Interviewer: The target is a Knr4/Smi1-like domain-containing protein from Hahella.

Its sequence: MIENFKKQLGENLKVLIKSGLIPGYSGIGAKELCKVEEYALGSLPYVYKEFLITCGKEPSRYFKEVSIDLYPDLLELKDVFDEANSEAKSPVTLESDVFLIGEYSGEQFWYFKMSDGNDPAVYFLSIWDNHTYKEDDHLSNFLLSISGVRT

The starting minibinder: MPTPEEVEEVNRALREAYARDLAAGRRPPFEPVEEDADGGPVFLDPDEDDPVRAVAAFARAVRYLRSLGLL

A model of the two together, with the target as the first chain:
């Protein structure tokens, strides 16, 4: 659903504002995107890039509460993961193309793989018991589901 | 705002997921915040008055439960 992602995201964000759940939103600019791609050691998937450009700038209480970190907080996720992982019972070795997009309590993480194309699957990982599963087949659907609210 | 009926449906599904994780020896990703009148675990507070917390917690729970096929 890539071709409608930006439009649907914009509609969801307007509803979040109207519902009082966010006061507004702003995206990152070209320099900030460059920093994220330097951090990622590669080009971001199209869907994630569009998300960050549209509404990916902190602060956002709403996105924090749904466990998705925005810029610049998302740049800390690898360090958060590494610290938690160093204390884990069975430390996890992430594949080299993993990109973390969110965390909860320093124990639960969400990620996609940089090599999975422009609308990659989203995975959940619990470091506590080394449990992982695919949470969504498509990042576009994942992001629309967390930004879409019932009124 | 999720309705009380929607919150109750999600709480029931979360109880199932919680029991499965405990039986498997896994740490459940949602911990109960209180107990109902029968001593059953409650994960989403039906009386939560902060709309950001209520909506976000509901969305997170629904996302999790759908990944398990419980919704």
């Amino acid at each position: 659903m890539i071709e409608n992602f930006k439009k649907q995201l914009g509609e969801n964000l307007k509803v979040l504002i109207k519902s009082g759940l966010i006061p507004g939103y702003s995206g990152i600019g070209a320099k900030e995107l460059c920093k994220v791609e330097e951090y990622a050691l590669g080009s971001l998937p199209y869907v994630y890039k569009e998300f960050l450009i549209t509404c990916g700038k902190e602060p956002s209480r709403y996105f924090k509460e749904v466990s998705i970190d925005l810029y610049p907080d998302l740049l800390e996720l690898k360090d958060v993961f590494d610290e938690a992982n160093s204390e884990a019972k069975s430390p996890v070795t992430l594949e080299s193309d993993v990109f973390l997009i969110g965390e909860y309590s320093g124990e639960q993480f969400w990620y996609f793989k940089m090599s999975d194309g422009n609308d990659p699957a989203v995975y959940f990982l619990s470091i506590w018991d080394n449990h992982t599963y695919k949470e969504d087949d498509h990042l576009s659907n994942f992001l629309l589901s967390i930004s879409g609210v019932r009124t | 705002m999720p309705t009380p009926e929607e919150v109750e449906e999600v709480n029931r599904a979360l109880r199932e997921a919680y029991a499965r994780d405990l039986a498997a020896g896994r740490r459940p990703p949602f911990e109960p915040v209180e107990e109902d009148a029968d001593g059953g675990p409650v994960f989403l507070d039906p009386d939560e008055d902060d709309p950001v917390r209520a909506v976000a917690a509901f969305a997170r729970a629904v996302r999790y439960l759908r990944s398990l096929g419980l919704l």

Designer: Every structure and outcome here is a computed prediction, not a measurement.

Interviewer: What happens when the binder takes R to Y at position 26 and V to W at position 52?

Designer: A large predicted loss, so the start remains the current lead. Originally, loop residue R26 rests against target H131, and V52, on helix 2, nestles among target L21, R61 and Y62. Tryptophan may be too bulky there, but the mutant has no reliable pose to inspect.

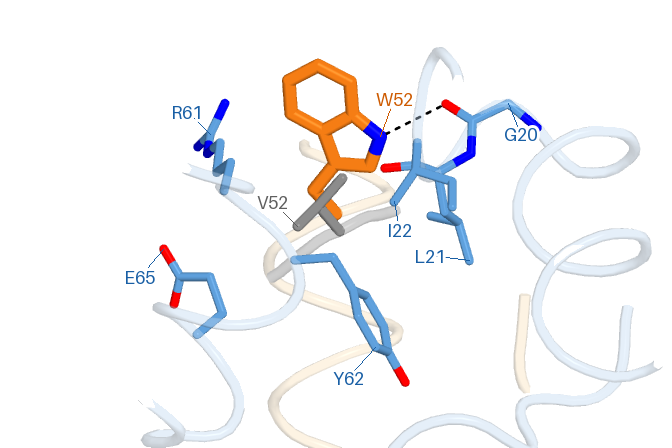
V to W at position 52, old side chain gray and new orange, with target residues including L21, R61 and Y62 in blue. Only one of the repeated predictions is pictured each time, with dashes for its possible hydrogen bonds; only those that persist from model to model count as bonds in the text.

Interviewer: And D to N at position 50, with V to L at position 52?

Designer: That ranks far lower, with no trustworthy placement. Neutral asparagine cannot keep loop residue D50's salt bridge to target R61, and leucine may overfill valine's spot. Either could be responsible.

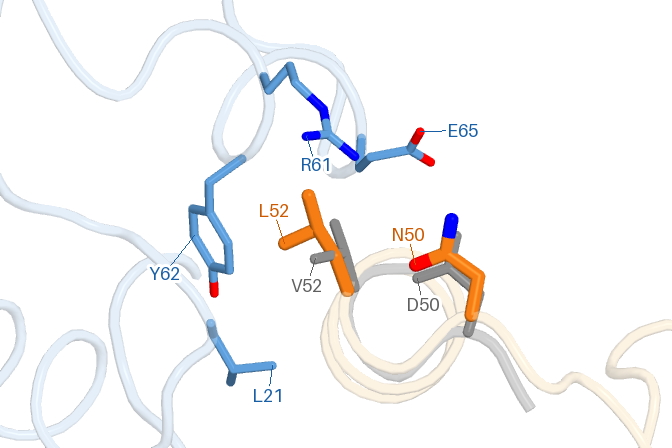
D to N at position 50 and V to L at position 52, near target L21, R61 and Y62.

Interviewer: M to V at position 1, with R to Y at position 60?

Designer: A predicted loss. M1 only grazes target R150, while R60, on helix 2, lies against target Y104. That makes position 60 the likelier cause, though the new contacts are uncertain.

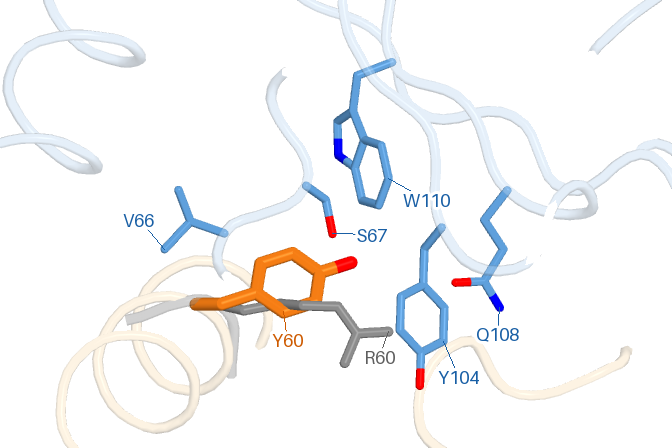
R to Y at position 60, near target V66, Y104 and W110.

Interviewer: What about V to E at position 52 and R to Y at position 63?

Designer: It ranks far lower and finds no convincing pose. Glutamate brings charge beside the target's nonpolar L21, and tyrosine cannot reproduce the salt bridge from R63, on helix 2, to target E135.

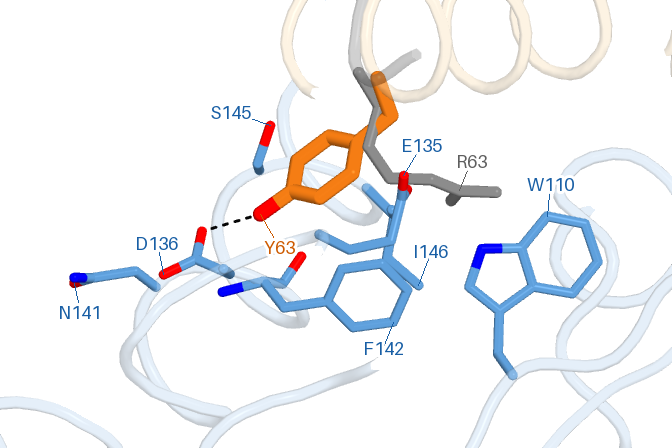
R to Y at position 63, near target E135, F142 and I146.

Interviewer: V to D at position 52, with S to V at position 67?

Designer: Another large predicted loss, without a dependable structure. Burying aspartate probably costs more than the nearby target R61 repays. Binder S67, late in helix 2, also loses its hydroxyl beside target Y133 and E135.

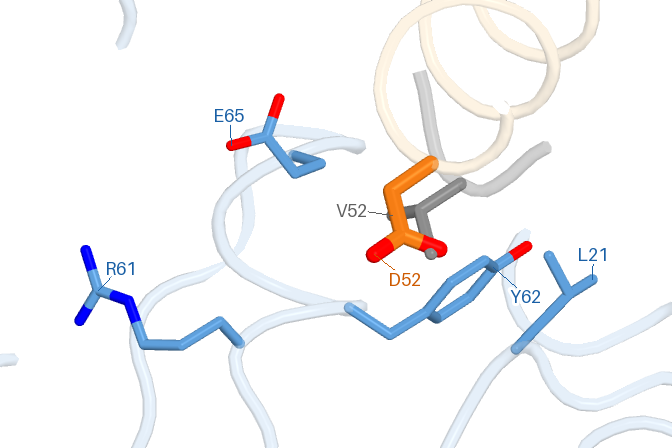
V to D at position 52, near target L21, R61 and E65.

Interviewer: How do R to M at position 26 and R to Q at position 53 fare?

Designer: Essentially unchanged. Methionine leans on target H131 as arginine does. Glutamine removes a positive charge from helix 2 near target R61, but hardly reaches the target, and the pair shows no benefit.

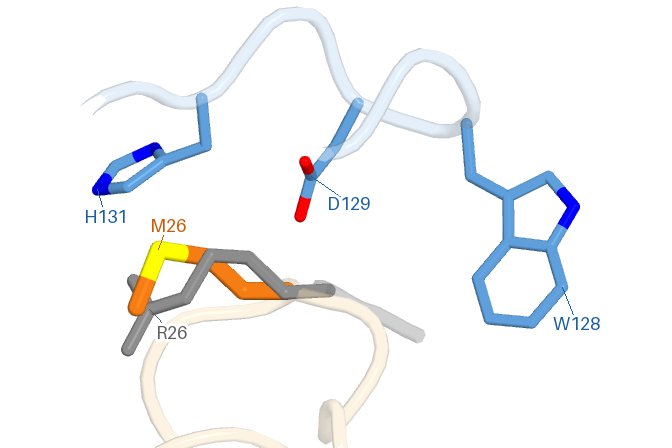
R to M at position 26, near target D129 and H131.

Interviewer: P to R at position 29, with F to Y at position 58?

Designer: A large predicted gain, making this the current lead. Loop residue P29 offers a backbone hydrogen bond to target Q108. Arginine lies against target F124, hydrogen-bonds to Y133 and forms a salt bridge with E135, so its long stem and charged tip seem to suit this aromatic, acidic patch. Position 58, on helix 2, makes no lasting contact either way, although its contribution cannot be separated here.

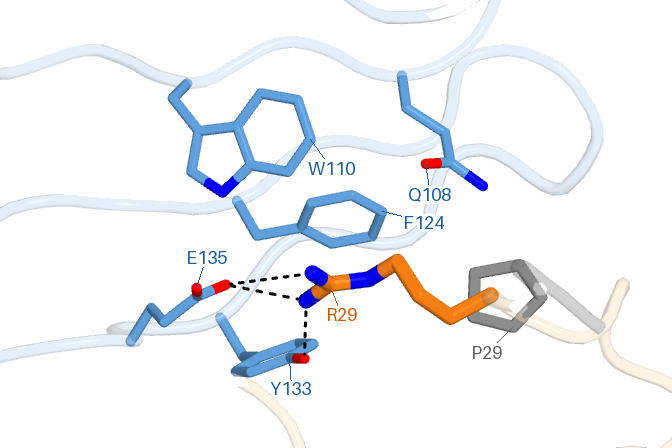
P to R at position 29, near target F124, Y133 and E135.

Interviewer: From there, G to I at position 25 and R to Y at position 60?

Designer: The mutant ranks far lower and cannot be placed reliably. G25 has no stable target contact, but its loop may need glycine's flexibility. R60 touches target V66 in the current lead, where a rigid ring may fit poorly.

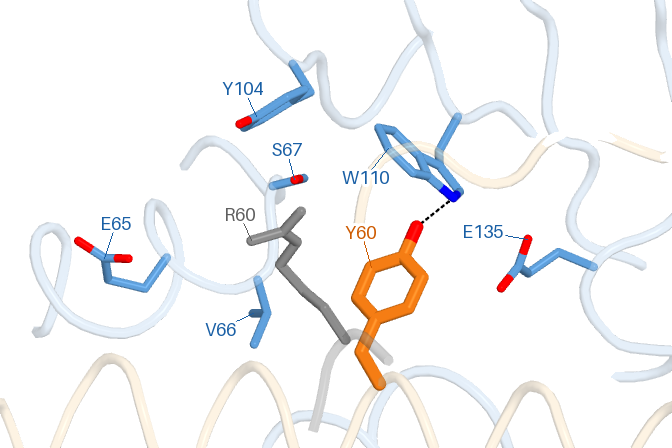
R to Y at position 60, near target E65, V66 and Y104.

Interviewer: E to Q at position 6, with P to L at position 41?

Designer: No real change, and neither is kept. Position 6, on helix 1, and position 41, on strand 2, lack persistent target contacts both before and after.

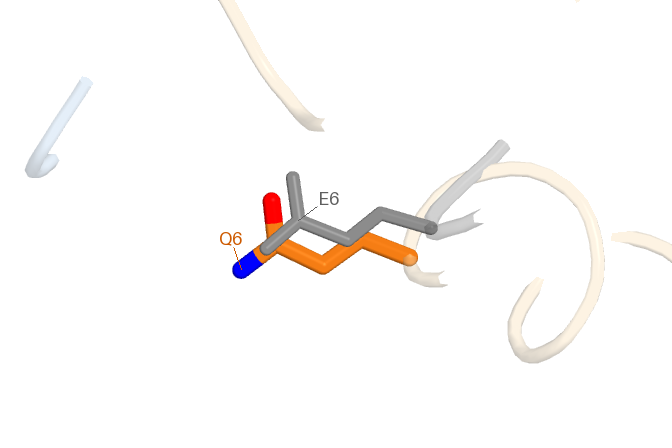
E to Q at position 6, with no target residue close enough to draw.

Interviewer: What of E to A at position 8 and R to P at position 29?

Designer: It ranks lower. Proline touches target Q108 and F124 but gives up the bonds to Y133 and E135. Since position 8 has no regular target contact and Y58 stays, this supports R29 as a source of the earlier gain.

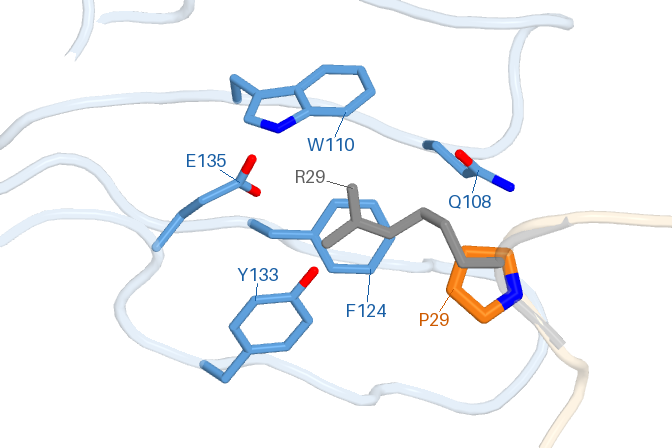
R to P at position 29, near target Q108, F124 and E135.

Interviewer: R to P at position 27, with A to L at position 54?

Designer: About level, so the current lead stands. Proline keeps the loop against target W128 but loses the salt bridge to E107 and the backbone hydrogen bond to D129. Position 54 engages nothing steadily. The contacts don't explain this tolerance.

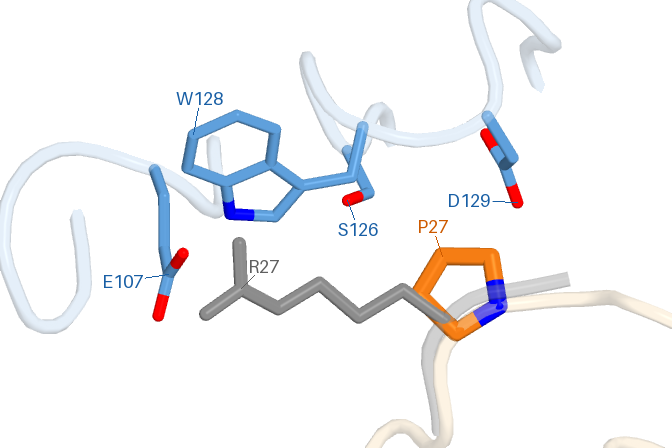
R to P at position 27, near target E107, W128 and D129.

Interviewer: And R to V at position 63, with Y to F at position 64?

Designer: This ranks higher and becomes the current lead. Valine gives up a salt bridge to target E135 and sits against E135, F142 and S145. Neighbouring F64 meets target Y133, which tyrosine only brushes, and binder R29 adds contact with target W110. With R29 already pairing with E135, compact packing may suffice at 63, but neither substitution is isolated.

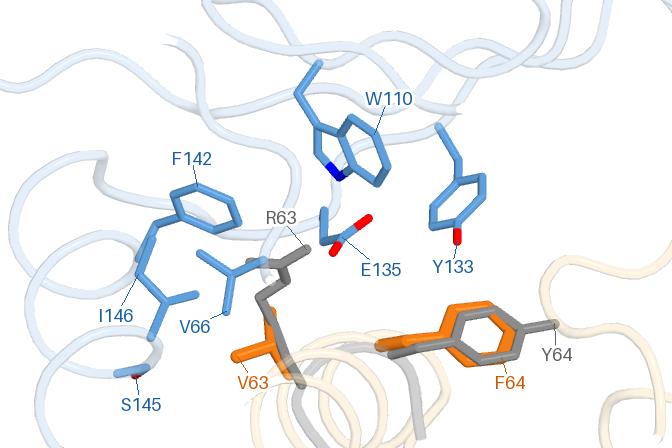
R to V at position 63 and Y to F at position 64, near target Y133, E135 and F142.

Interviewer: E to Q at position 6, with F to G at position 64?

Designer: A predicted gain, and both carry forward. E6, which in this lead forms a salt bridge with target R150, becomes a glutamine resting on target T151. Binder M1, P2 and Y58 also pick up T151, while glycine abandons target Y133. A closer fit around the target's tail may explain it, though the same glutamine brings no gain in its earlier pairing.

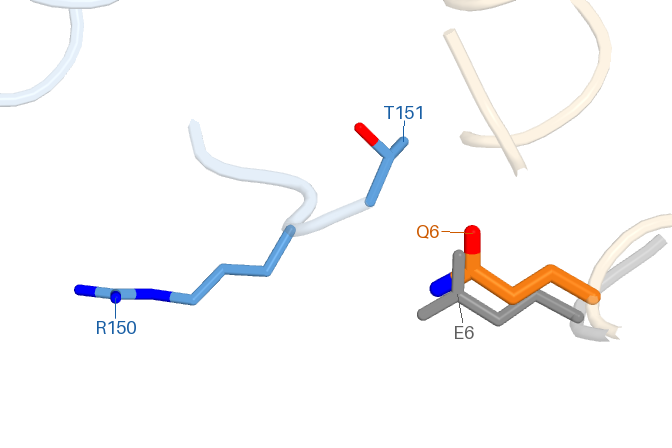
E to Q at position 6, near target R150 and T151.

Interviewer: How about P to F at position 2 and V to Q at position 52?

Designer: The predicted loss is large. Glutamine keeps target R61 and Y62 but loses L21, again suggesting a need for nonpolar packing. F2 reaches target V149 as well as T151, yet binder M1, Q6 and Y58 all let go of T151.

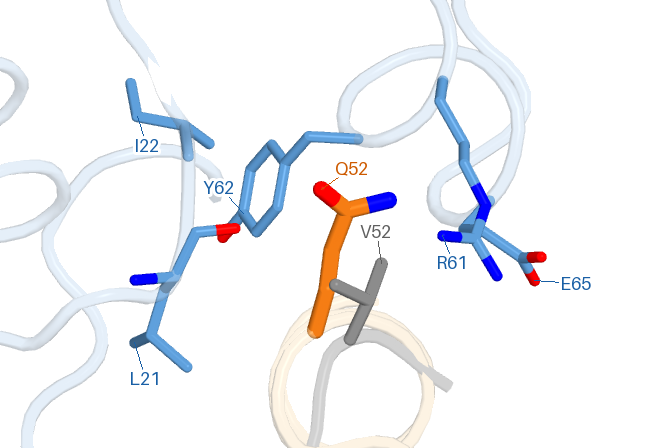
V to Q at position 52, near target L21, R61 and Y62.

Interviewer: R to P at position 29, with G to W at position 64?

Designer: That ranks lower. Tryptophan adds packing and a hydrogen bond with target Y133, but R29's bonds to target Y133 and E135 disappear, as does binder S67's hydrogen bond to E135. The new ring apparently cannot compensate.

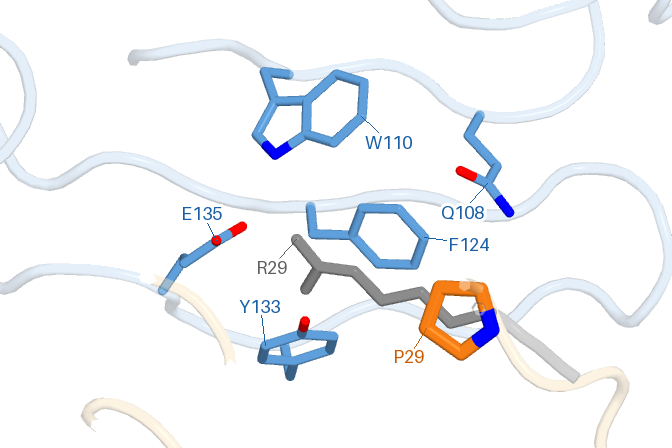
R to P at position 29, near target F124, Y133 and E135.

Interviewer: V to T at position 52, with A to G at position 59?

Designer: A predicted loss. Threonine resembles valine in shape but is polar, and contact with target L21 goes. Glycine removes the methyl group that meets target V149 and may also loosen helix 2.

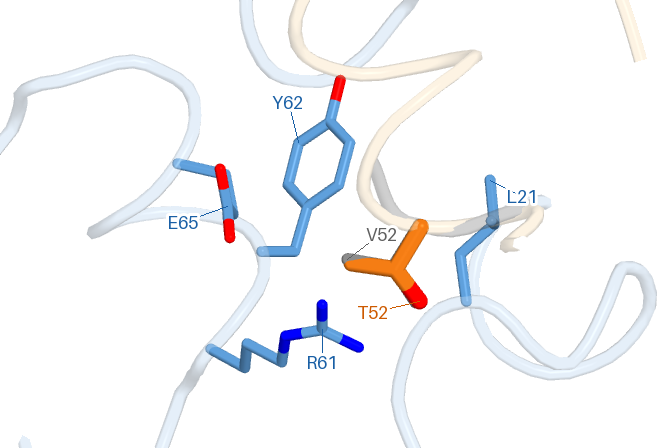
V to T at position 52, near target L21, R61 and Y62.

Interviewer: What comes of R to K at position 26 and L to I at position 68?

Designer: The mutant ranks lower. Lysine merely skims target D129 and H131, where arginine rests, and isoleucine loses L68's contact with target Y133. Shape seems to matter even when charge and hydrophobicity are preserved.

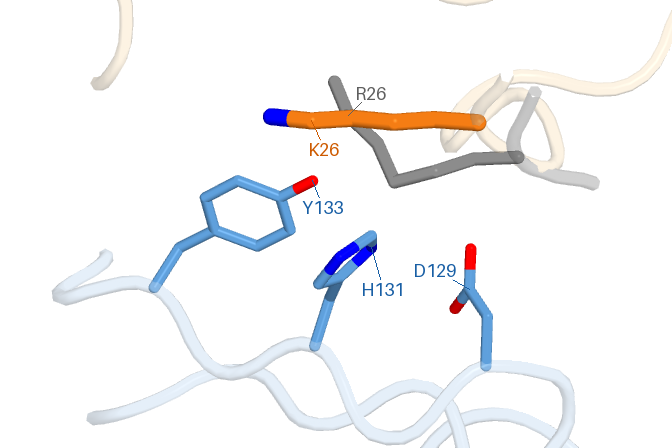
R to K at position 26, near target D129, H131 and Y133.

Interviewer: R to A at position 26, with R to Y at position 29?

Designer: A large predicted loss. Alanine scarcely reaches target D129 and H131. Tyrosine lies against target F124 and Y133, but offers E135 a hydrogen bond in place of a salt bridge. Binder R60 pairs with E135 instead, while binder V63 loses its packing and S67 its hydrogen bond there. Both substitutions may contribute.

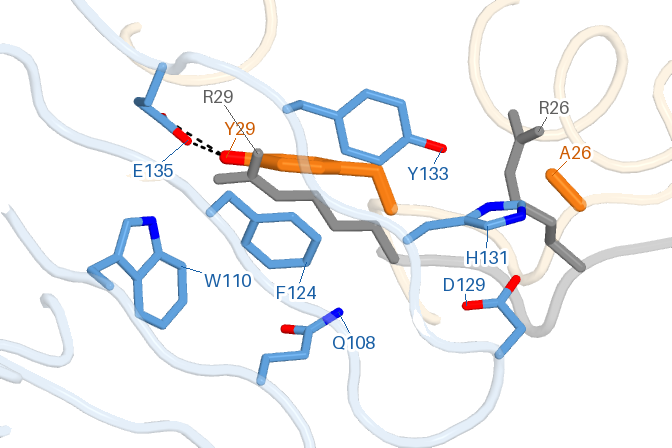
R to A at position 26 and R to Y at position 29, near target H131, Y133 and E135.

Interviewer: Which design is best overall?

Designer: The one carrying E to Q at position 6, P to R at position 29, F to Y at position 58, R to V at position 63 and Y to G at position 64. It ranks far higher than the start, with a confidently predicted interface.

Its sequence: MPTPEQVEEVNRALREAYARDLAAGRRPRFEPVEEDADGGPVFLDPDEDDPVRAVAAYARAVVGLRSLGLL

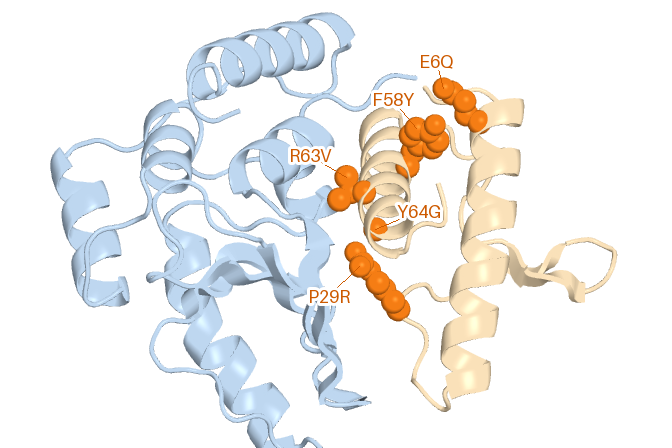
The final complex, target pale blue and binder pale orange, with side chains that differ from the start as orange spheres.

Interviewer: So what does this target want from a binder?

Designer: The predictions favor arginine at binder position 29, spanning target F124, Y133 and E135, and small, nonpolar valine at 52, against target L21, R61 and Y62. Every mutant with a larger, polar or charged residue at 52 ranks lower, though each carries a second substitution.

More tentatively, they favor compact valine at 63 beside target F142, glutamine at 6 near target T151, and a long side chain at 26 against target H131. Keeping binder D50, A59 and L68 looks sensible, while position 64 needs no aromatic ring. They argue against proline or tyrosine at 29, tyrosine at 60, and disturbing the valine at 52.